# Changing a nanobody at the helical face of an actinomycete hydrolase

The surface this nanobody covers, on a hydrolase from Actinomycetes, consists of two helical stretches and a neighbouring loop. Alanines and a glycine leave room for larger side chains to lie against the helices, among scattered aliphatic and charged residues.

Target sequence: MSVTALDPNTALVVIDLQQGILAASTAPYPAREVLERSIALAGAFRAAKLPVVLVRVSFAADGGDVPPGRTEQNRGGAGPARPEGWDRLSAELLDPSDLVVTKHNWGAFHGTDLDVQLRRRGVTQIVLAGVATSIGVESTARAAHEHGYHVTLAVDAMSDLDAEAHRNSVQRIFPRLGETGTTEEVLALLAGSR

Starting nanobody: QVQLQESGGGLVQAGGSLRLSCTASGRTIAGYVIGWFRQAPGKDREFVAAIIGFSGTTDNAGSVKGRFTISRDNAKNTVYLQMNSLKPEDTAVYYCAAGYYRELDPIEGYAYWGQGTQVTVSS

Here is the predicted structure of the unmutated complex.
Amino acid sequence: MSVTALDPNTALVVIDLQQGILAASTAPYPAREVLERSIALAGAFRAAKLPVVLVRVSFAADGGDVPPGRTEQNRGGAGPARPEGWDRLSAELLDPSDLVVTKHNWGAFHGTDLDVQLRRRGVTQIVLAGVATSIGVESTARAAHEHGYHVTLAVDAMSDLDAEAHRNSVQRIFPRLGETGTTEEVLALLAGSR
Amino acid sequence: QVQLQESGGGLVQAGGSLRLSCTASGRTIAGYVIGWFRQAPGKDREFVAAIIGFSGTTDNAGSVKGRFTISRDNAKNTVYLQMNSLKPEDTAVYYCAAGYYRELDPIEGYAYWGQGTQVTVSS
Repeated sequence: MSVTALDPNTALVVIDLQQGILAASTAPYPAREVLERSIALAGAFRAAKLPVVLVRVSFAADGGDVPPGRTEQNRGGAGPARPEGWDRLSAELLDPSDLVVTKHNWGAFHGTDLDVQLRRRGVTQIVLAGVATSIGVESTARAAHEHGYHVTLAVDAMSDLDAEAHRNSVQRIFPRLGETGTTEEVLALLAGSR
Repeated sequence: QVQLQESGGGLVQAGGSLRLSCTASGRTIAGYVIGWFRQAPGKDREFVAAIIGFSGTTDNAGSVKGRFTISRDNAKNTVYLQMNSLKPEDTAVYYCAAGYYRELDPIEGYAYWGQGTQVTVSS
């Protein structure tokens, strides 16, 4: 077991469990399993009176907040329009007590008030879950590490569009940023420390 | 908050079978450990079986091992207790309960309780 501790002032941060992303085929875990594990984590954090942050990605209708850089993937022009409601967080996950952060980038800290929200609540550690492991989750983990948070990654409560990308994040990147564990390991530590 | 409703209790002869259902509303059972407890007249409420909603991992009390099976159907938001080879000693009110994961916790770890359903096993 790689996870060793949860701080007294820890917070759950769940990346992009929203309609359009939950509809995708994900690996190694189906999006539904990621959602269910995240629901269990969120419920336990709320019961412990710890912050739960639900992050979503969204963009303005005019596209003015889309990152403008030239990439190999955007050379072909605009892709298909996103379906109505693609950026709505899962109703099964939501609770009125949660903090909601809207990002316009991969990382949840970049251009948002996430750091302010966490620090003003005295948070020293985050537990990360959500989709996609190698993209929004990893970008958030890297930034959290650089901001000086202890980072715990619930690796069975995250998934990717490519299983190999998920495995690379979990095996090669995350151990350099923080500690990895399962949903059950995090829940057991939470219960034991309260 | 999750609300729980038991059903399926009744009168059965010794050696018979019953299946209890616990249907949840308000929240998905995936977020909880769901346990069955029972209370005979004049006795303390005792653990029967539990299941972790998101993983399906189960535990059974020694007294019912091999006779009772707990299962779940997350699509129906329901947990089942299949009770086989029933004995008069199994007569009790059966309660469904929900709590947060703590390694299939004792009764104190269950915050939400159903109203109970009577099971009576005649000899």

In the binder's CDR1 loop, Arg27 forms a salt bridge with target Asp95, while Thr28 and Ala30 rest on the first helix. In CDR2, Phe54 spans both helices and Ser55 hydrogen-bonds to target Glu184. CDR3 contributes Tyr100, Tyr101 and Arg102.

All structures and outcomes here come from computational prediction, with none measured in an assay. Each trial alters the incumbent, the best binder so far, and is compared with it.

## Trial 1: arginine in place of Thr57, glycine in place of Arg102

Thr57 only grazes target Glu184, and Arg102 rests against target Ala191. Predicted binding is greatly improved, and both changes enter the incumbent. Arg57 forms a salt bridge with Glu184, while Gly102 makes no lasting contact. The new charge pair is a plausible cause, but neither change is tested alone.

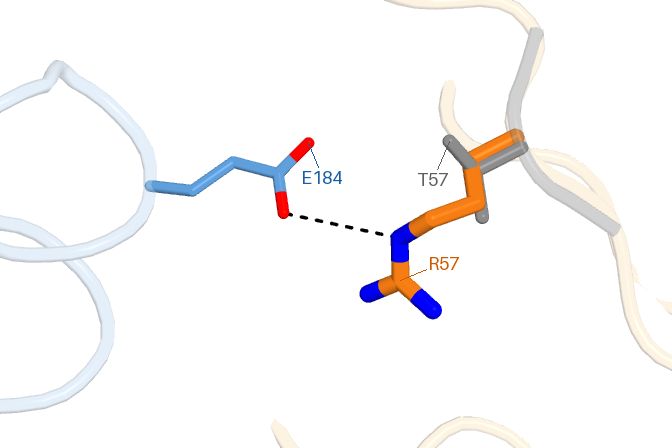
Arginine (orange) in place of Thr57 (gray), with target Glu184 (blue). The close-ups each come from a single predicted structure, whose polar contacts are dashed; the text follows the consensus of the predictions, so the two can differ.

## Trial 2: threonine in place of Tyr101

Tyr101 lies against target Glu184, Leu187 and Ala188 and hydrogen-bonds to the glutamate. Predicted binding is essentially unchanged, so the incumbent stays. Thr101 just brushes target Ala191, and binder Asn74 loses a hydrogen bond to target Glu36. Binder Ile52 settles against Glu184, perhaps offsetting these losses.

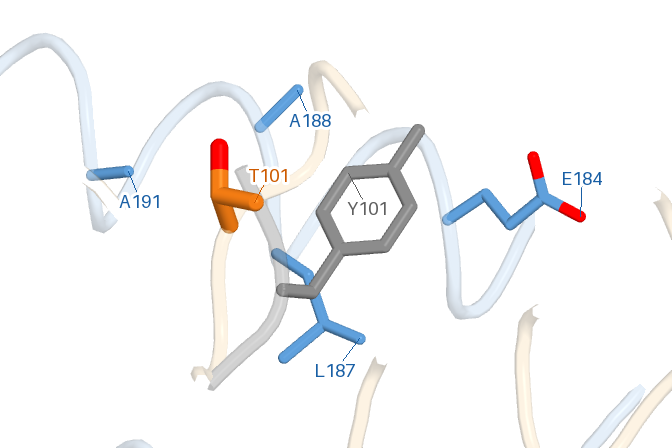
Threonine in place of Tyr101, with target Glu184, Leu187, Ala188 and Ala191.

## Trial 3: threonine in place of Gly31, methionine in place of Tyr100

Gly31 lightly touches target Ile39 and Ala40, while Tyr100 covers target Gly43, Ala44 and Ala47. Together the changes sharply reduce predicted binding. No reliable bound arrangement emerges. Threonine may crowd the helix, or flexible methionine may cover these small residues less well than a flat ring.

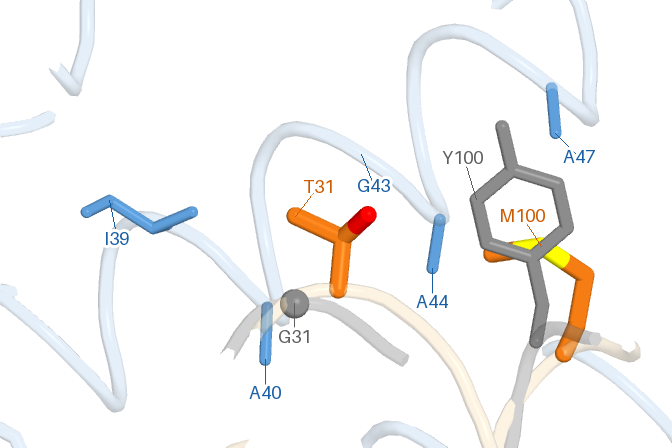
Threonine in place of Gly31 and methionine in place of Tyr100, with target Ile39, Ala40, Gly43, Ala44 and Ala47.

## Trial 4: asparagine in place of Phe54, isoleucine in place of Tyr100

Phe54 contacts target Glu36, Arg37 and Ala40 on one helix and Thr183, Glu184 and Leu187 on the other. Tyr100 covers the patch around target Ala44. Predicted binding is greatly reduced, and the nanobody cannot be placed with confidence. Removing two rings probably costs nonpolar packing, though their shares cannot be separated.

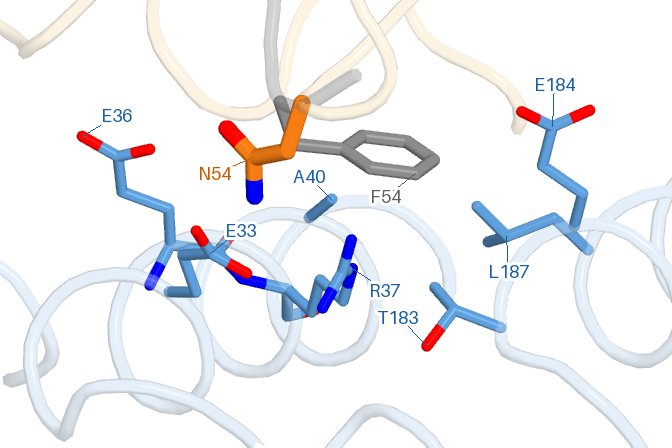
Asparagine in place of Phe54, overlaid on the incumbent's pose, with target residues including Glu36, Arg37 and Leu187.

## Trial 5: isoleucine in place of Phe54

Here only Phe54, the ring bridging the target's helices, changes. The result is a large reduction in predicted binding, with no dependable model of the complex. Hydrophobicity alone seems insufficient, as a shorter, branched side chain probably cannot fill the same space.

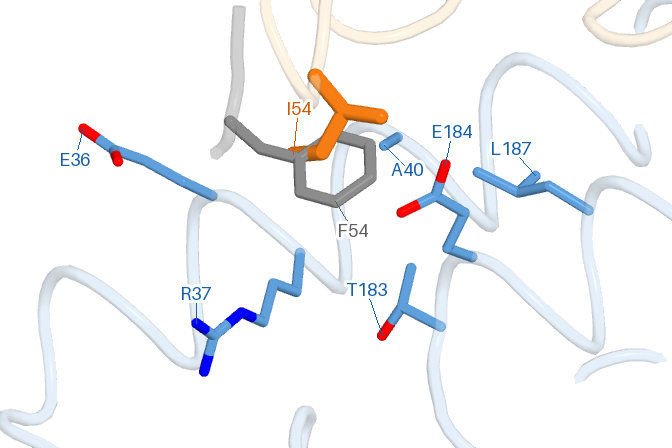
Isoleucine in place of Phe54, with target Glu36, Arg37, Ala40, Thr183, Glu184 and Leu187.

## Trial 6: tyrosine in place of Phe54

This change adds a hydroxyl to the ring lying against target Ala40, Leu187 and their neighbours. Predicted binding is strongly reduced. Tyr54 keeps most of the packing but loses that on target Glu184. The site may be too snug for the hydroxyl, or may bury it without a hydrogen-bond partner.

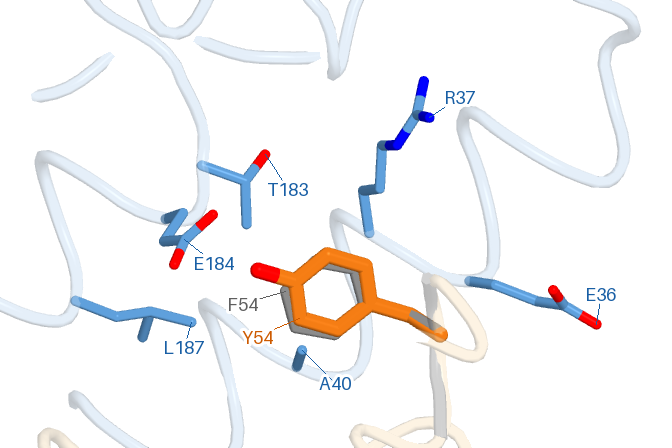
Tyrosine in place of Phe54, with target Glu36, Arg37, Ala40, Thr183, Glu184 and Leu187.

## Trial 7: arginine in place of Ile52, isoleucine in place of Phe54

Ile52 skims target Glu184, and Phe54 sits between the helices. With this pair, predicted binding is much reduced and the binder's position becomes uncertain. Isoleucine at 54 is damaging by itself, so the arginine's own effect is unclear, beyond offering no rescue.

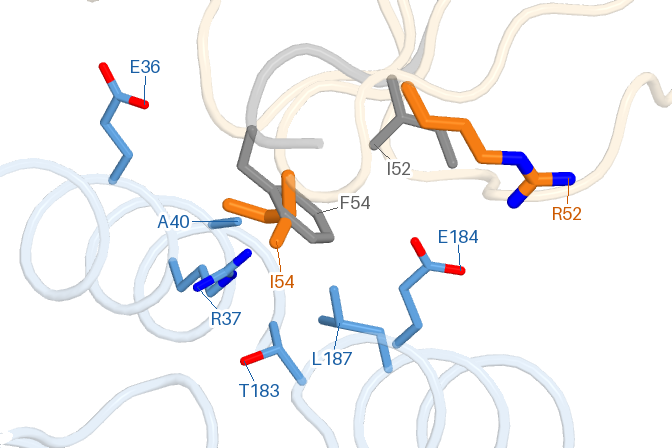
Arginine in place of Ile52 and isoleucine in place of Phe54, overlaid on the incumbent's pose, with target residues including Ala40 and Glu184.

## Trial 8: lysine in place of Tyr101

Tyr101 runs along target Glu184, Leu187 and Ala188. Lysine reduces predicted binding substantially. It scarcely reaches target Ala191, and binder Asn74 loses its bond to target Glu36. The tolerated threonine has the same losses, so they do not explain the result. Lysine's charge or length may be responsible.

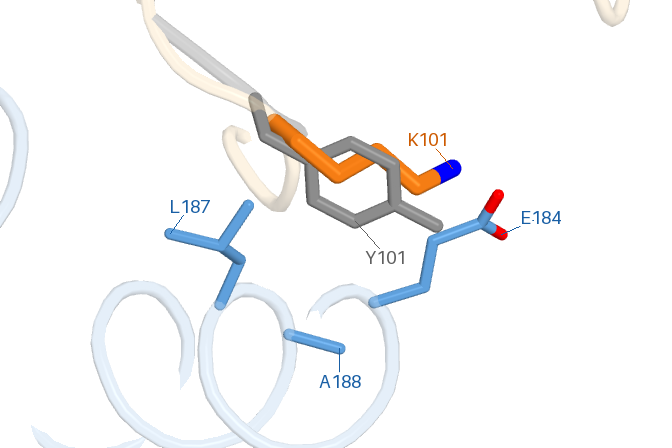
Lysine in place of Tyr101, with target Glu184, Leu187 and Ala188.

## Trial 9: histidine in place of Ala30, leucine in place of Tyr101

Ala30 sits against target Glu36, and Tyr101 against the helix bearing target Glu184. Predicted binding is severely reduced, leaving no trustworthy contacts to inspect. Histidine may be too bulky, or leucine may suit its position poorly.

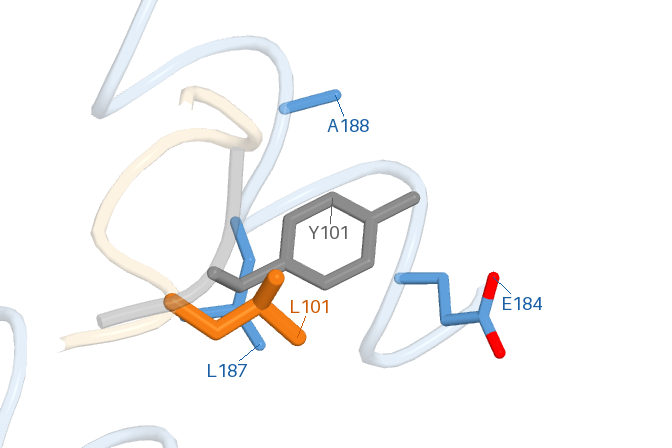
Leucine in place of Tyr101, overlaid on the incumbent's pose, with target Glu184, Leu187 and Ala188.

## Trial 10: aspartate in place of Gly31, isoleucine in place of Tyr100

Gly31 lies at the edge of contact with target Ile39 and Ala40, and Tyr100 covers target Gly43, Ala44 and Ala47. A steep reduction in predicted binding follows, without a well-defined complex. Burying a carboxylate near nonpolar residues could be costly, as could losing the ring.

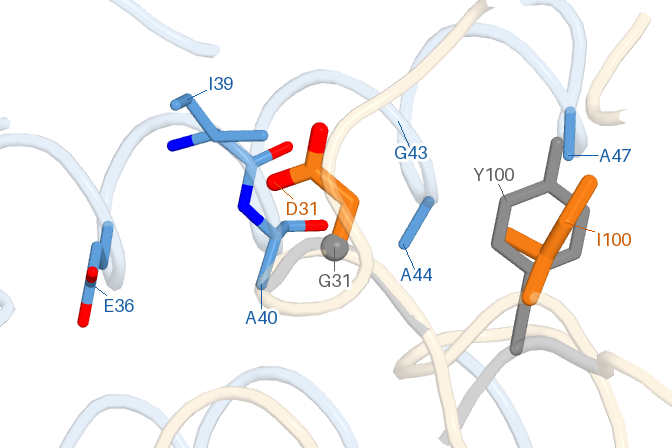
Aspartate in place of Gly31 and isoleucine in place of Tyr100, overlaid on the incumbent's pose, with target residues including Ile39 and Ala44.

## Trial 11: isoleucine in place of Ala30

Ala30, with only a methyl side chain, meets target Glu36. Predicted binding is greatly reduced. Ile30 reaches both Glu36 and target Ile39, but binder Thr28 loses Ile39 and binder Phe54 loses Glu36. Binder Arg27 also gives up a hydrogen bond to the backbone of target Leu94. The added bulk appears to displace neighbouring contacts.

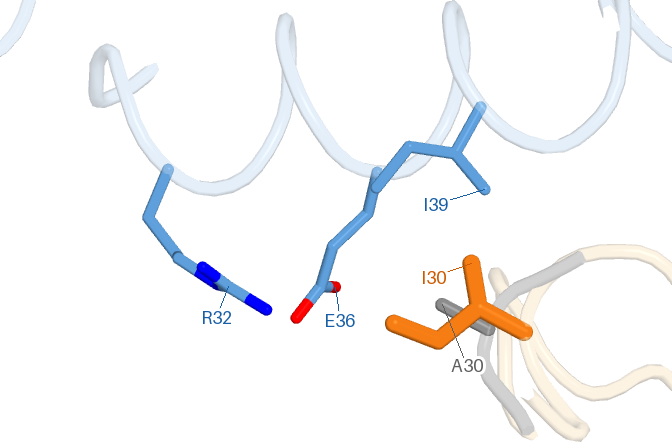
Isoleucine in place of Ala30, with target Arg32, Glu36 and Ile39.

## Trial 12: serine in place of Ala30

Ala30, against target Glu36, now gains just a hydroxyl. This reduces predicted binding by a wide margin. Ser30 still touches Glu36, so the contacts offer no explanation. One possibility is the cost of stripping water from a polar group in a tight space.

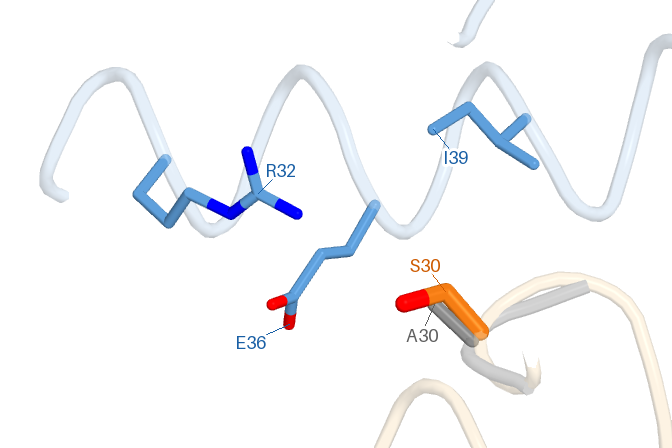
Serine in place of Ala30, with target Arg32, Glu36 and Ile39.

## Trial 13: isoleucine in place of Phe54, arginine in place of Tyr100

Phe54 spans the target's helices, and Tyr100 covers its glycine and alanine patch. Predicted binding is heavily reduced, and no convincing placement is found. The change at 54 could account for this alone, so little can be inferred about arginine at 100.

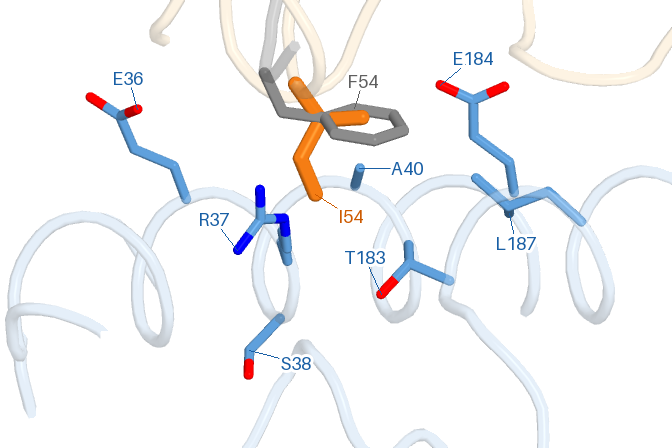
Isoleucine in place of Phe54, overlaid on the incumbent's pose, with target residues including Arg37, Ala40 and Leu187.

## Trial 14: lysine in place of Gly31

Gly31 makes only glancing contact with target Ile39 and Ala40. With lysine there, predicted binding is far lower and the bound geometry is unresolved. Glycine may matter because it leaves room for the helix, or because it permits a backbone shape that CDR1 needs.

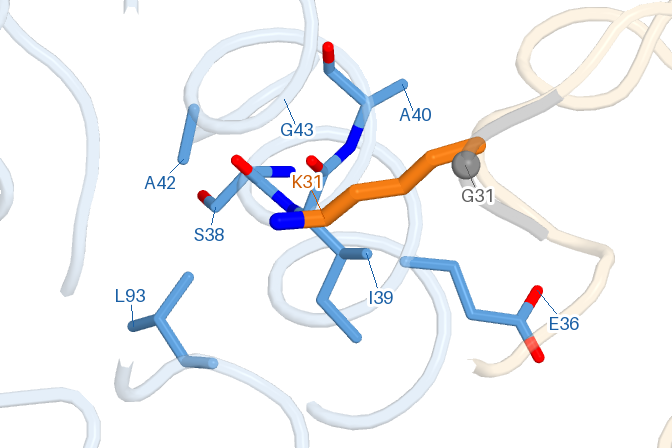
Lysine in place of Gly31, overlaid on the incumbent's pose, with target residues including Ile39, Ala40 and Gly43.

## Trial 15: isoleucine in place of Thr28

Thr28 leans on target Ile39. The change leaves predicted binding about the same and is not kept. Ile28 preserves that contact, although binder Asn74 loses its bond to target Glu36. Both side chains branch at the beta carbon, which may let them pack similarly.

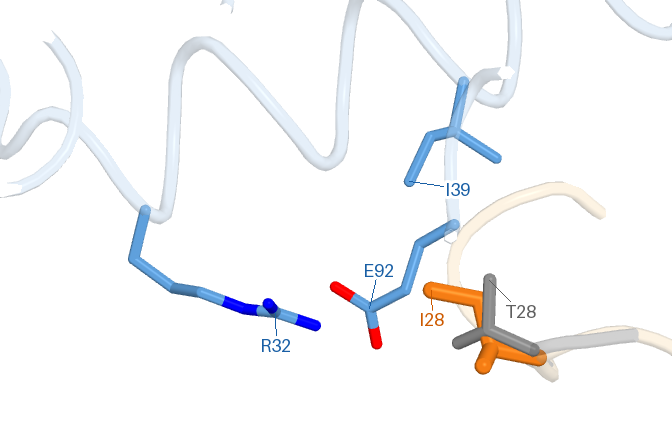
Isoleucine in place of Thr28, with target Arg32, Ile39 and Glu92.

## Trial 16: serine in place of Pro106

Pro106, in CDR3, has no persistent contact with the target. Predicted binding is improved, and this variant becomes the incumbent. Ser106 has no such contact either, so the effect is presumably indirect. Releasing proline's backbone constraint may help the loop settle.

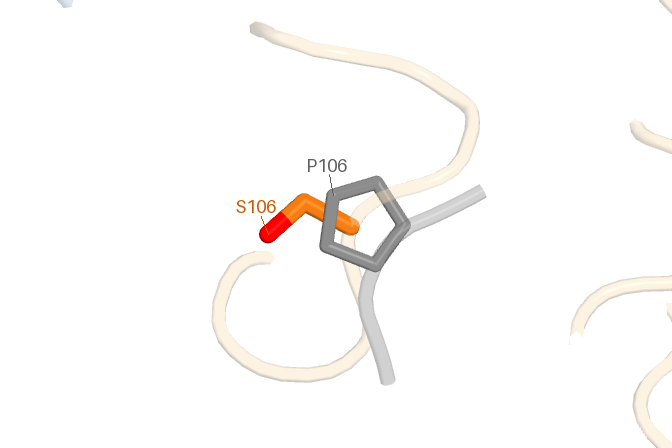
Serine in place of Pro106, with no target residue near enough to draw.

## The resulting design

The best design overall carries arginine in place of Thr57, glycine in place of Arg102 and serine in place of Pro106. Its predicted binding is greatly improved over the start, and its interface is modelled with confidence.

Final nanobody: QVQLQESGGGLVQAGGSLRLSCTASGRTIAGYVIGWFRQAPGKDREFVAAIIGFSGRTDNAGSVKGRFTISRDNAKNTVYLQMNSLKPEDTAVYYCAAGYYGELDSIEGYAYWGQGTQVTVSS

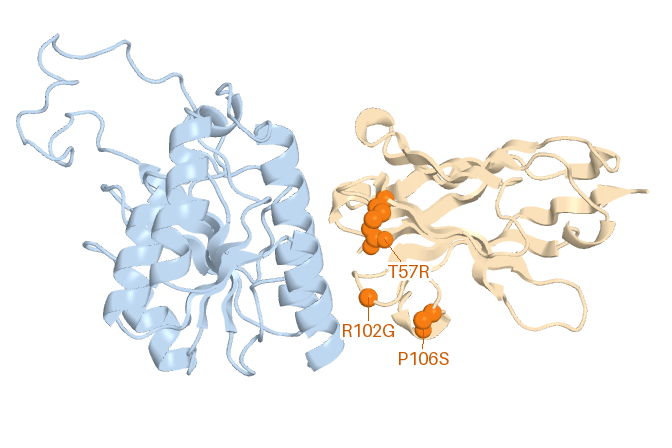
The final complex, with the target pale blue, the binder pale orange and side chains that differ from the start as orange spheres.

## What this target wants from a binder

The predictions favor phenylalanine at binder position 54, bridging the helices, where both isoleucine and tyrosine are costly. They also favor keeping Ala30 and Gly31 small, avoiding bulk or a hydroxyl at 30 and lysine at 31. Binder Tyr100 seems worth keeping over the target's small residues, although it is never changed alone.

Around target Glu184, the favored design supplies a salt bridge from Arg57 and hydrogen bonds from Ser55 and Tyr101, with the caveat that Arg57 arrives together with Gly102. Binder position 101 accepts threonine but not lysine.

Toward the edge, binder Arg27 retains its salt bridge to target Asp95, though its importance is untested, and position 28 takes threonine or isoleucine. Away from direct contact, the predictions prefer serine to proline at binder position 106.